# Tuning a minibinder against bacterial aspartate dehydrogenase

Target sequence, possibly a single domain of the enzyme: MKFVEKISQKFSKHEKQYDSNCEEPVIRCSICTGEQVAGFLNLSTGKFEEVMLIRTSQDLENFQSEYGITGTIKKIY

Starting binder, 69 residues: SPPTRKDVEDAIDEFLDVVSSARIRMMVYLRLMDIFGKWEKGEGLSEEEAYRLGYNILMTNIAIARALN

Predicted starting complex, target first:
Amino acid sequence: MKFVEKISQKFSKHEKQYDSNCEEPVIRCSICTGEQVAGFLNLSTGKFEEVMLIRTSQDLENFQSEYGITGTIKKIY
Amino acid sequence: SPPTRKDVEDAIDEFLDVVSSARIRMMVYLRLMDIFGKWEKGEGLSEEEAYRLGYNILMTNIAIARALN
């Protein structure tokens, strides 16, 4: 098994989950730059935790698959 | 002596045990995939360099996480 596959297996086994009761996956869109950042909005505090930049549809697919997100991800500004 | 594959595997296990932040875990994951991906594709990293970089990233983040607790 390639080492990158081993690393991916270890990280997938225990991680890449979010607490859907406390956090919401969103795409934050900058009105000023047009930049889109995927991450998690803390529903209690309103703080946004950045995870990754979204430049292509593949980036969005990667974000969704990594965190097991199957529904529509809303955009915030 | 340089870190081995097992040293890095053990460091990953420890990192995931002490670091629960999804953001930090993702950032470290992407760094490791970049480093070891480049080595496996022959894109400028030797085996020793890849394991050293990966191990140092993991141990640094473990140390930071433990200091914050």

The site includes a target helix that presents hydrophobic Phe3, Val4, Ile7 and Phe11 beside charged Lys10. All three binder helices touch it, and the start of binder helix 2 also reaches target Glu50, Val51, Glu66 and Tyr67. Every mutation below is in the binder. All structures and outcomes are computed predictions, untested by experiment.

## Glu9→Gln, Ile12→Leu, Phe36→Met

Is this mutant's predicted binding stronger or weaker than the starting design's?

Prediction: Weaker.

The original residues pack along the target helix, with Ile12 and Phe36 sharing target Ile7. The mutant cannot be placed reliably. Reshaping two hydrophobic side chains may spoil the fit, but no single mutation can be blamed.

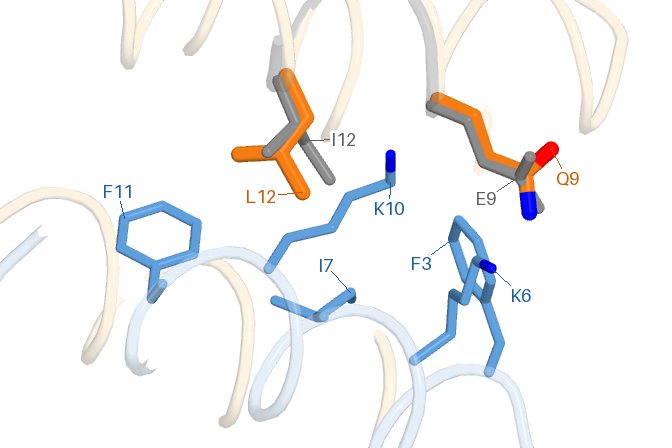
Ile12→Leu and Glu9→Gln overlaid on the earlier pose near target Phe3, Ile7 and Lys10, with old side chains gray, new ones orange and target residues blue. Here and below, any dashes link polar atoms that lie close in one sampled model; a bond that most other predictions lack is treated as absent in the text.

## Arg23→Asn, Arg25→His

Is modelled binding worse or better with these mutations?

Prediction: Neither; about unchanged, so the starting design stays.

Arg23 and Arg25 hydrogen-bond to the backbones of target Glu50 and His14, respectively. Asn23 makes no lasting contact and His25 only grazes the target, suggesting that those bonds contribute little.

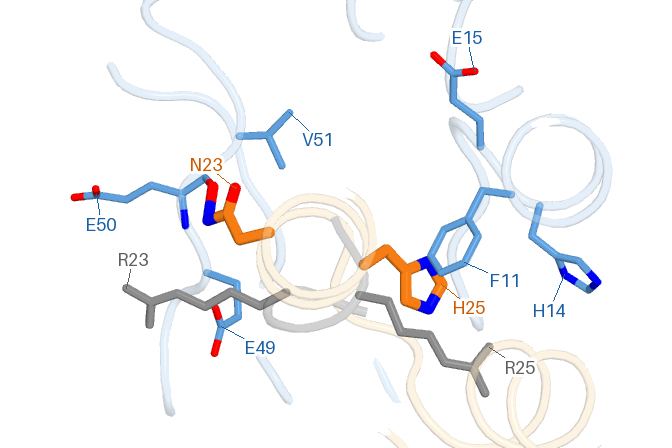
Arg23→Asn and Arg25→His near target Phe11, His14 and Glu50.

## Phe15→Tyr, Ala22→Ile, Arg23→Trp

Is this version expected to bind better than the best design so far?

Prediction: No, it is a far poorer binder.

Phe15 rests on target Phe11, Ala22 on target Tyr67 and Arg23 on target Glu50. The mutant has no dependable pose; perhaps the added hydroxyl or bulk does not fit.

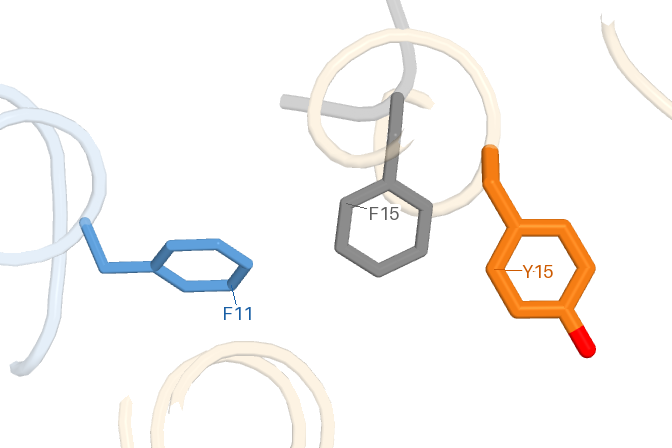
Phe15→Tyr overlaid on the earlier pose beside target Phe11.

## Arg25→Leu, Val28→Asn, Phe36→Leu

Is the computed effect beneficial, detrimental or neutral?

Prediction: Strongly detrimental.

Before mutation, Val28 brushes target Phe11 and Phe36 covers target Phe3 and Ile7. Afterwards the binder's placement is uncertain. Since Arg25's hydrogen bond seems dispensable, the lost ring at 36 and the polar residue at 28 are plausible causes.

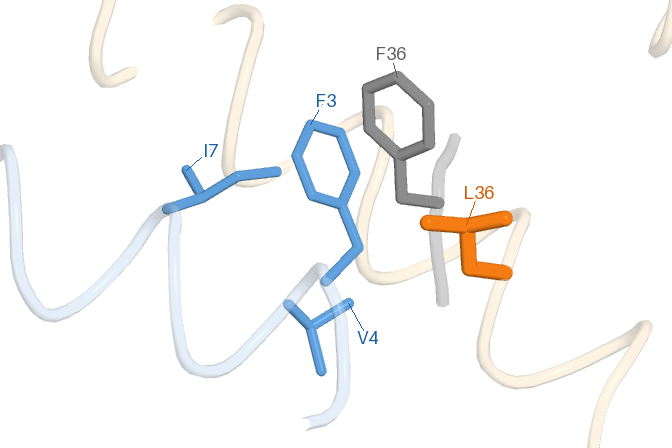
Phe36→Leu overlaid on the earlier pose near target Phe3, Val4 and Ile7.

## Arg23→Met, Met27→Ala, Leu68→Gln

Is this mutant predicted to improve on the best design so far?

Prediction: Yes, a large improvement, and all three mutations carry forward.

Where Arg23 touched target Glu50, Met23 lies against target Glu23, Phe40 and Tyr67, with a backbone hydrogen bond to Glu23. Neither Met27 nor Leu68 had a stable contact. Now Ala27 sits against target Tyr67, while Gln68 hydrogen-bonds to the backbone of target Phe48 and Glu50, which a leucine side chain cannot do.

The binder's loop residues Ser20 and Ser21 also gain hydrogen bonds to target Glu49. The whole region appears to settle against the target's strands, and the three mutations share the credit.

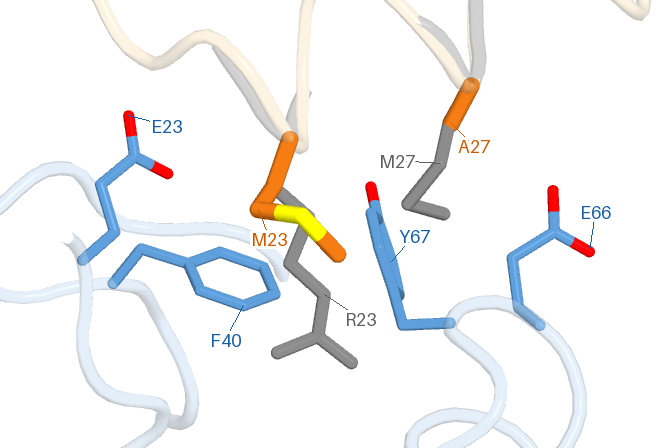
Arg23→Met and Met27→Ala near target Glu23, Phe40 and Tyr67, with the old binder overlaid on the new pose.

## Ala27→Ser, Tyr29→Thr

Which word fits this mutant's predicted binding: stronger or weaker?

Prediction: Much weaker.

Ala27 touches target Tyr67, while Tyr29 spans target Ile7, Ser8 and Phe11 and hydrogen-bonds to that serine. No reliable pose emerges for the mutant. Threonine is probably too short to replace the ring, and serine adds polarity at a packing contact.

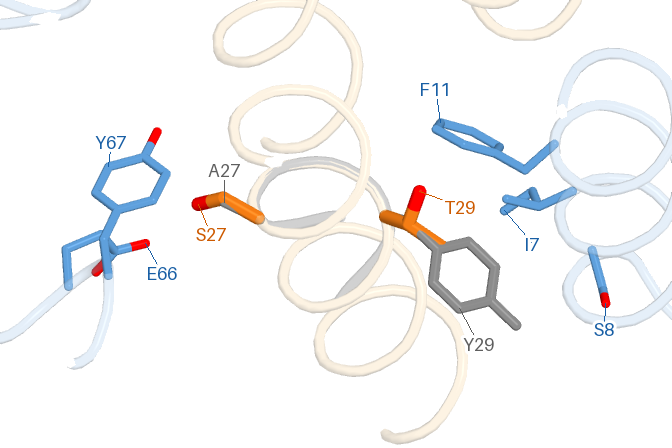
Tyr29→Thr and Ala27→Ser overlaid on the earlier pose near target Ile7, Phe11 and Tyr67.

## Ala22→Gly, Ile24→Leu

Does this pair make modelled binding worse or better?

Prediction: Far worse.

Gly22 keeps the backbone hydrogen bond to target Glu23. Leu24 retains target Phe40 but trades target Glu49 and Val51 for Tyr67. Isoleucine's shape may suit the strands better, or glycine may loosen helix 2. A new salt bridge from binder Arg31 to target Glu66 does not compensate.

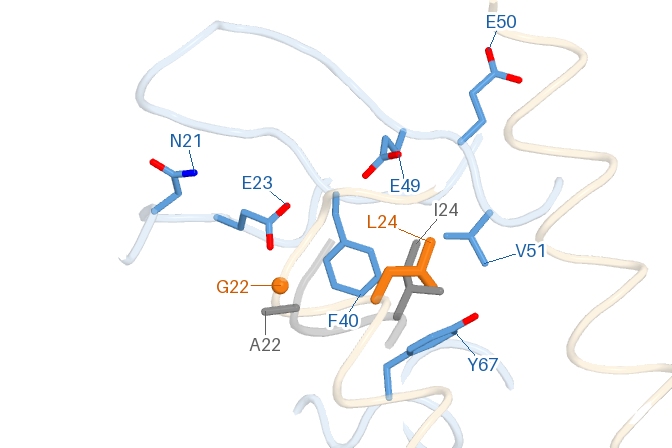
Ile24→Leu and Ala22→Gly near target Glu23, Phe40, Val51 and Tyr67.

## Phe15→Lys, Leu32→Ala

Would you expect a better binder than the best design so far?

Prediction: No, a much poorer one.

Both original residues pack against target Phe11, and Leu32 also meets target Ile7. The mutant cannot be positioned with confidence. Adding a charge and shortening a side chain probably strips hydrophobic cover from this patch.

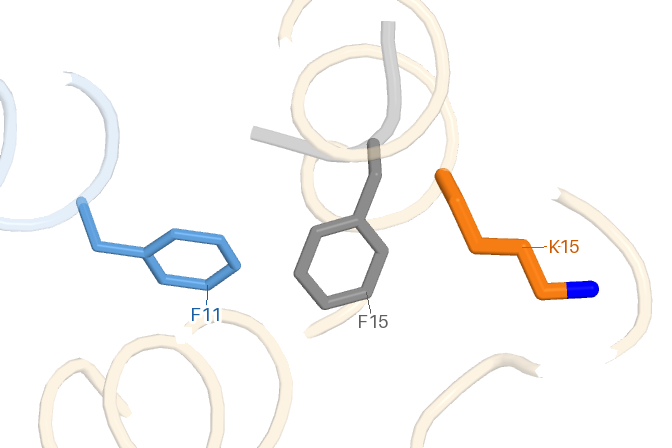
Phe15→Lys overlaid on the earlier pose beside target Phe11.

## Glu9→Gln, Ser20→Thr

Which label fits the computed effect: beneficial, detrimental or neutral?

Prediction: Highly detrimental.

Gln9 still touches target Phe3 and Lys10, but the binder shifts. Thr20 lacks serine's hydrogen bonds to target Glu49, and binder Ser21 loses its bonds too. The extra methyl may crowd the loop, although Gln9, present in an earlier weaker mutant, could contribute.

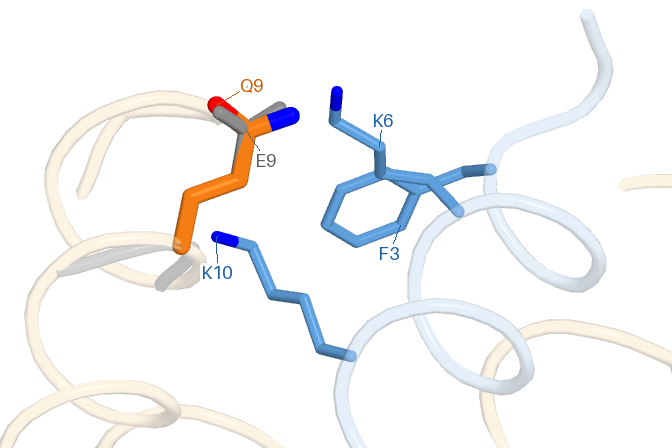
Glu9→Gln near target Phe3, Lys6 and Lys10, with the old binder overlaid on the new pose.

## Leu45→Ile, Asn61→His

Is an improvement on the best design so far predicted here?

Prediction: Yes, an improvement, and both mutations are kept.

Loop position 45 has no persistent target contact before or after. In helix 3, His61 just reaches target Tyr67, where Asn61 had no stable partner. Binder Ser20 gains a hydrogen bond to target Lys47, while Met23 and Gln68 lose some packing. These small changes do not clearly explain the gain.

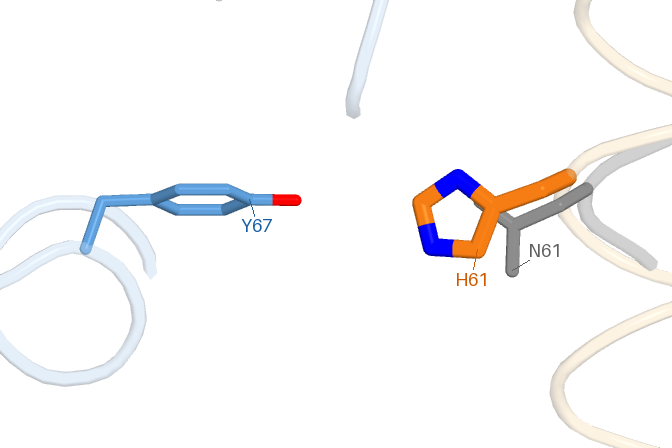
Asn61→His beside target Tyr67.

## Ile12→Leu, His61→Glu

Is predicted binding stronger or weaker with this pair?

Prediction: Much weaker.

Leu12 keeps isoleucine's partners, target Ile7, Lys10 and Phe11, while Glu61 loses the light touch on target Tyr67. The binder shifts, and its Ser20 loses its hydrogen bonds. Glutamate may be repelled by the site's acidic residues, or leucine may alter how helix 1 sits.

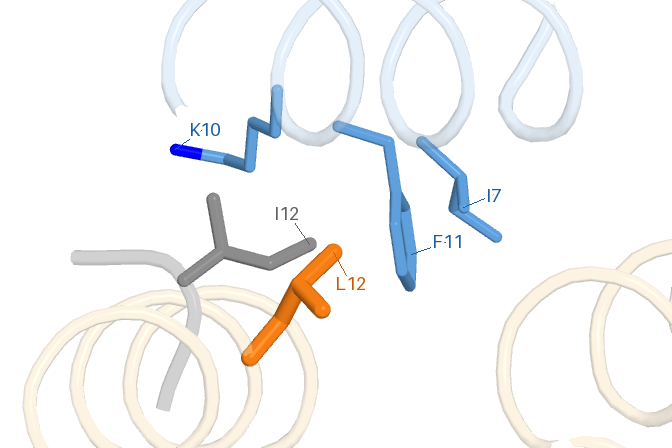
Ile12→Leu near target Ile7, Lys10 and Phe11.

## Ser20→Trp, Met23→Val

Is modelled binding worse or better for this mutant?

Prediction: Far worse.

Ser20 bonds to target Lys47 and Glu49, and Met23 lies against target Glu23 and Phe40. Neither replacement holds a contact, the pose moves, and binder Ser21 and Ala22 lose their hydrogen bonds. Tryptophan may be too large for the loop, and valine too short to reach.

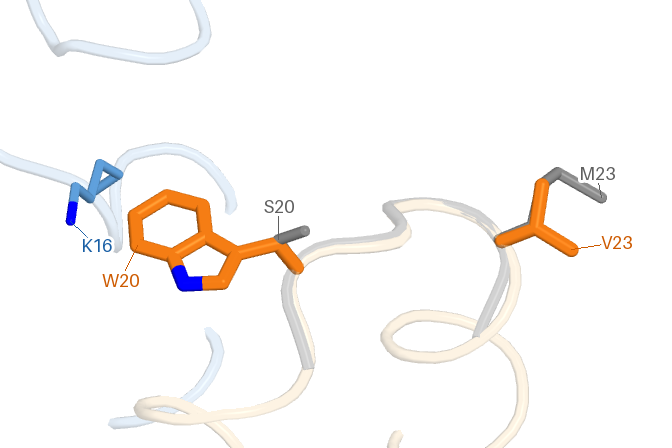
Ser20→Trp and Met23→Val with target Lys16, the old binder overlaid on the new pose.

## Ala22→Glu, Gln68→Leu

Is this mutant expected to outperform the best design so far?

Prediction: No, it is far poorer.

Glu22 preserves the backbone bond to target Glu23 but brings like charges close. Leu68 still touches target Glu50 without glutamine's hydrogen bonds, and binder Ser20 lets go of target Lys47. Repulsion, lost bonds or both could be responsible.

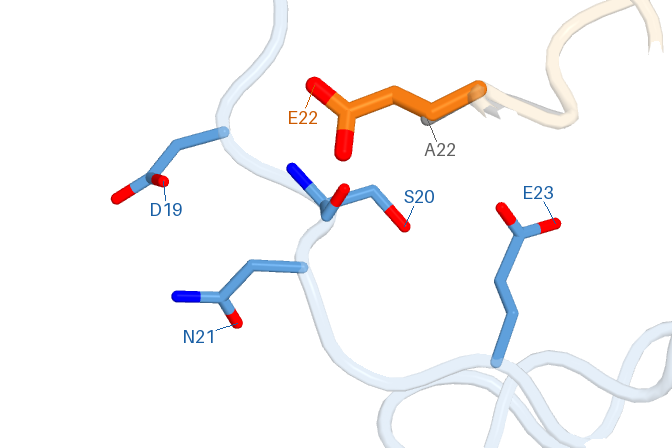
Ala22→Glu near target Asp19, Asn21 and Glu23.

## Phe15→Pro, Ala27→Glu

Are these mutations computed to be beneficial, detrimental or neutral?

Prediction: Severely detrimental.

The original residues rest against target Phe11 and Tyr67, respectively, and the mutant has no trustworthy pose. Proline probably disrupts helix 1, while glutamate would put bulk and negative charge near target Glu66.

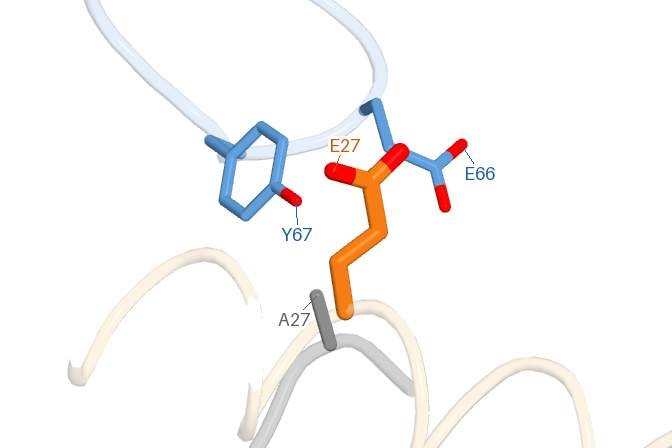
Ala27→Glu overlaid on the earlier pose near target Glu66 and Tyr67.

## Val18→Met, Leu30→Lys

Is this mutant a predicted improvement on the best design so far?

Prediction: Yes, an improvement, and both mutations are kept.

Met18 only grazes target Glu49, as valine did, and position 30 has no lasting target contact either way. The contacts do not explain the result. Methionine favors helices more than valine does, so the benefit may lie within the binder.

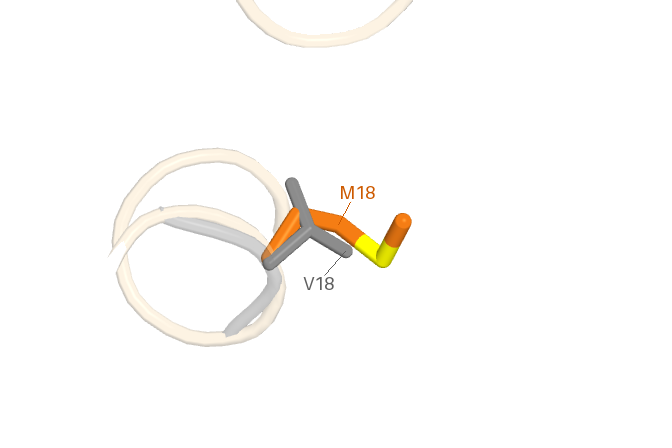
Val18→Met, with no target residue close enough to draw.

## Ser21→Gly, Tyr29→Arg

Do these mutations make predicted binding stronger or weaker?

Prediction: Much weaker.

Ser21 hydrogen-bonds to target Glu23 and Glu49, and Tyr29 covers target Ile7, Ser8 and Phe11. The mutant's placement is unresolved. Glycine removes a hydroxyl and may slacken the loop, while charged arginine probably suits the hydrophobic patch poorly.

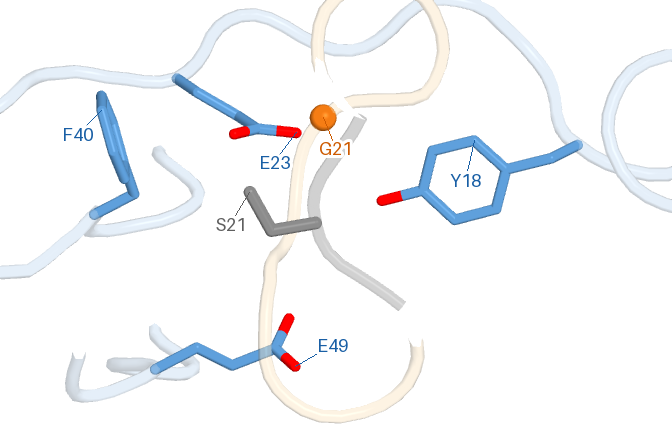
Ser21→Gly overlaid on the earlier pose near target Tyr18, Glu23, Phe40 and Glu49.

## The resulting design and what the target wants

The overall best design carries Val18→Met, Arg23→Met, Met27→Ala, Leu30→Lys, Leu45→Ile, Asn61→His and Leu68→Gln. It is predicted to bind far better than the start, with a confidently modelled interface.

Final sequence: SPPTRKDVEDAIDEFLDMVSSAMIRMAVYKRLMDIFGKWEKGEGISEEEAYRLGYNILMTHIAIARAQN

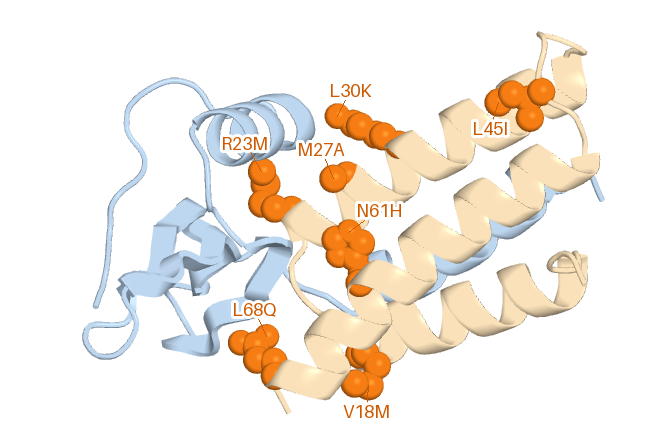
The final complex, with the target pale blue, the binder pale orange and side chains that differ from the start as orange spheres.

Every mutant combines mutations, so preferences at single positions are inferences. Against target Phe3, Val4, Ile7 and Phe11, the predictions favor a hydrophobic binder face: aromatic Phe15, Tyr29 and Phe36 with aliphatic Ile12, Leu32 and Met33. At its edges, binder Asp13 pairs with target Lys10, and binder Glu40 bonds to the target backbone.

Against the target's strands, they favor small hydrogen-bonding serines at binder positions 20 and 21, hydrophobic Met23 and Ile24 on target Phe40, and glutamine at 68 to bond with the strand backbone. Small alanines suit positions 22 and 27.

The predictions argue against shrinking or charging the hydrophobic face, enlarging or loosening the serine loop, putting proline in helix 1, and placing glutamate at binder positions 22, 27 or 61.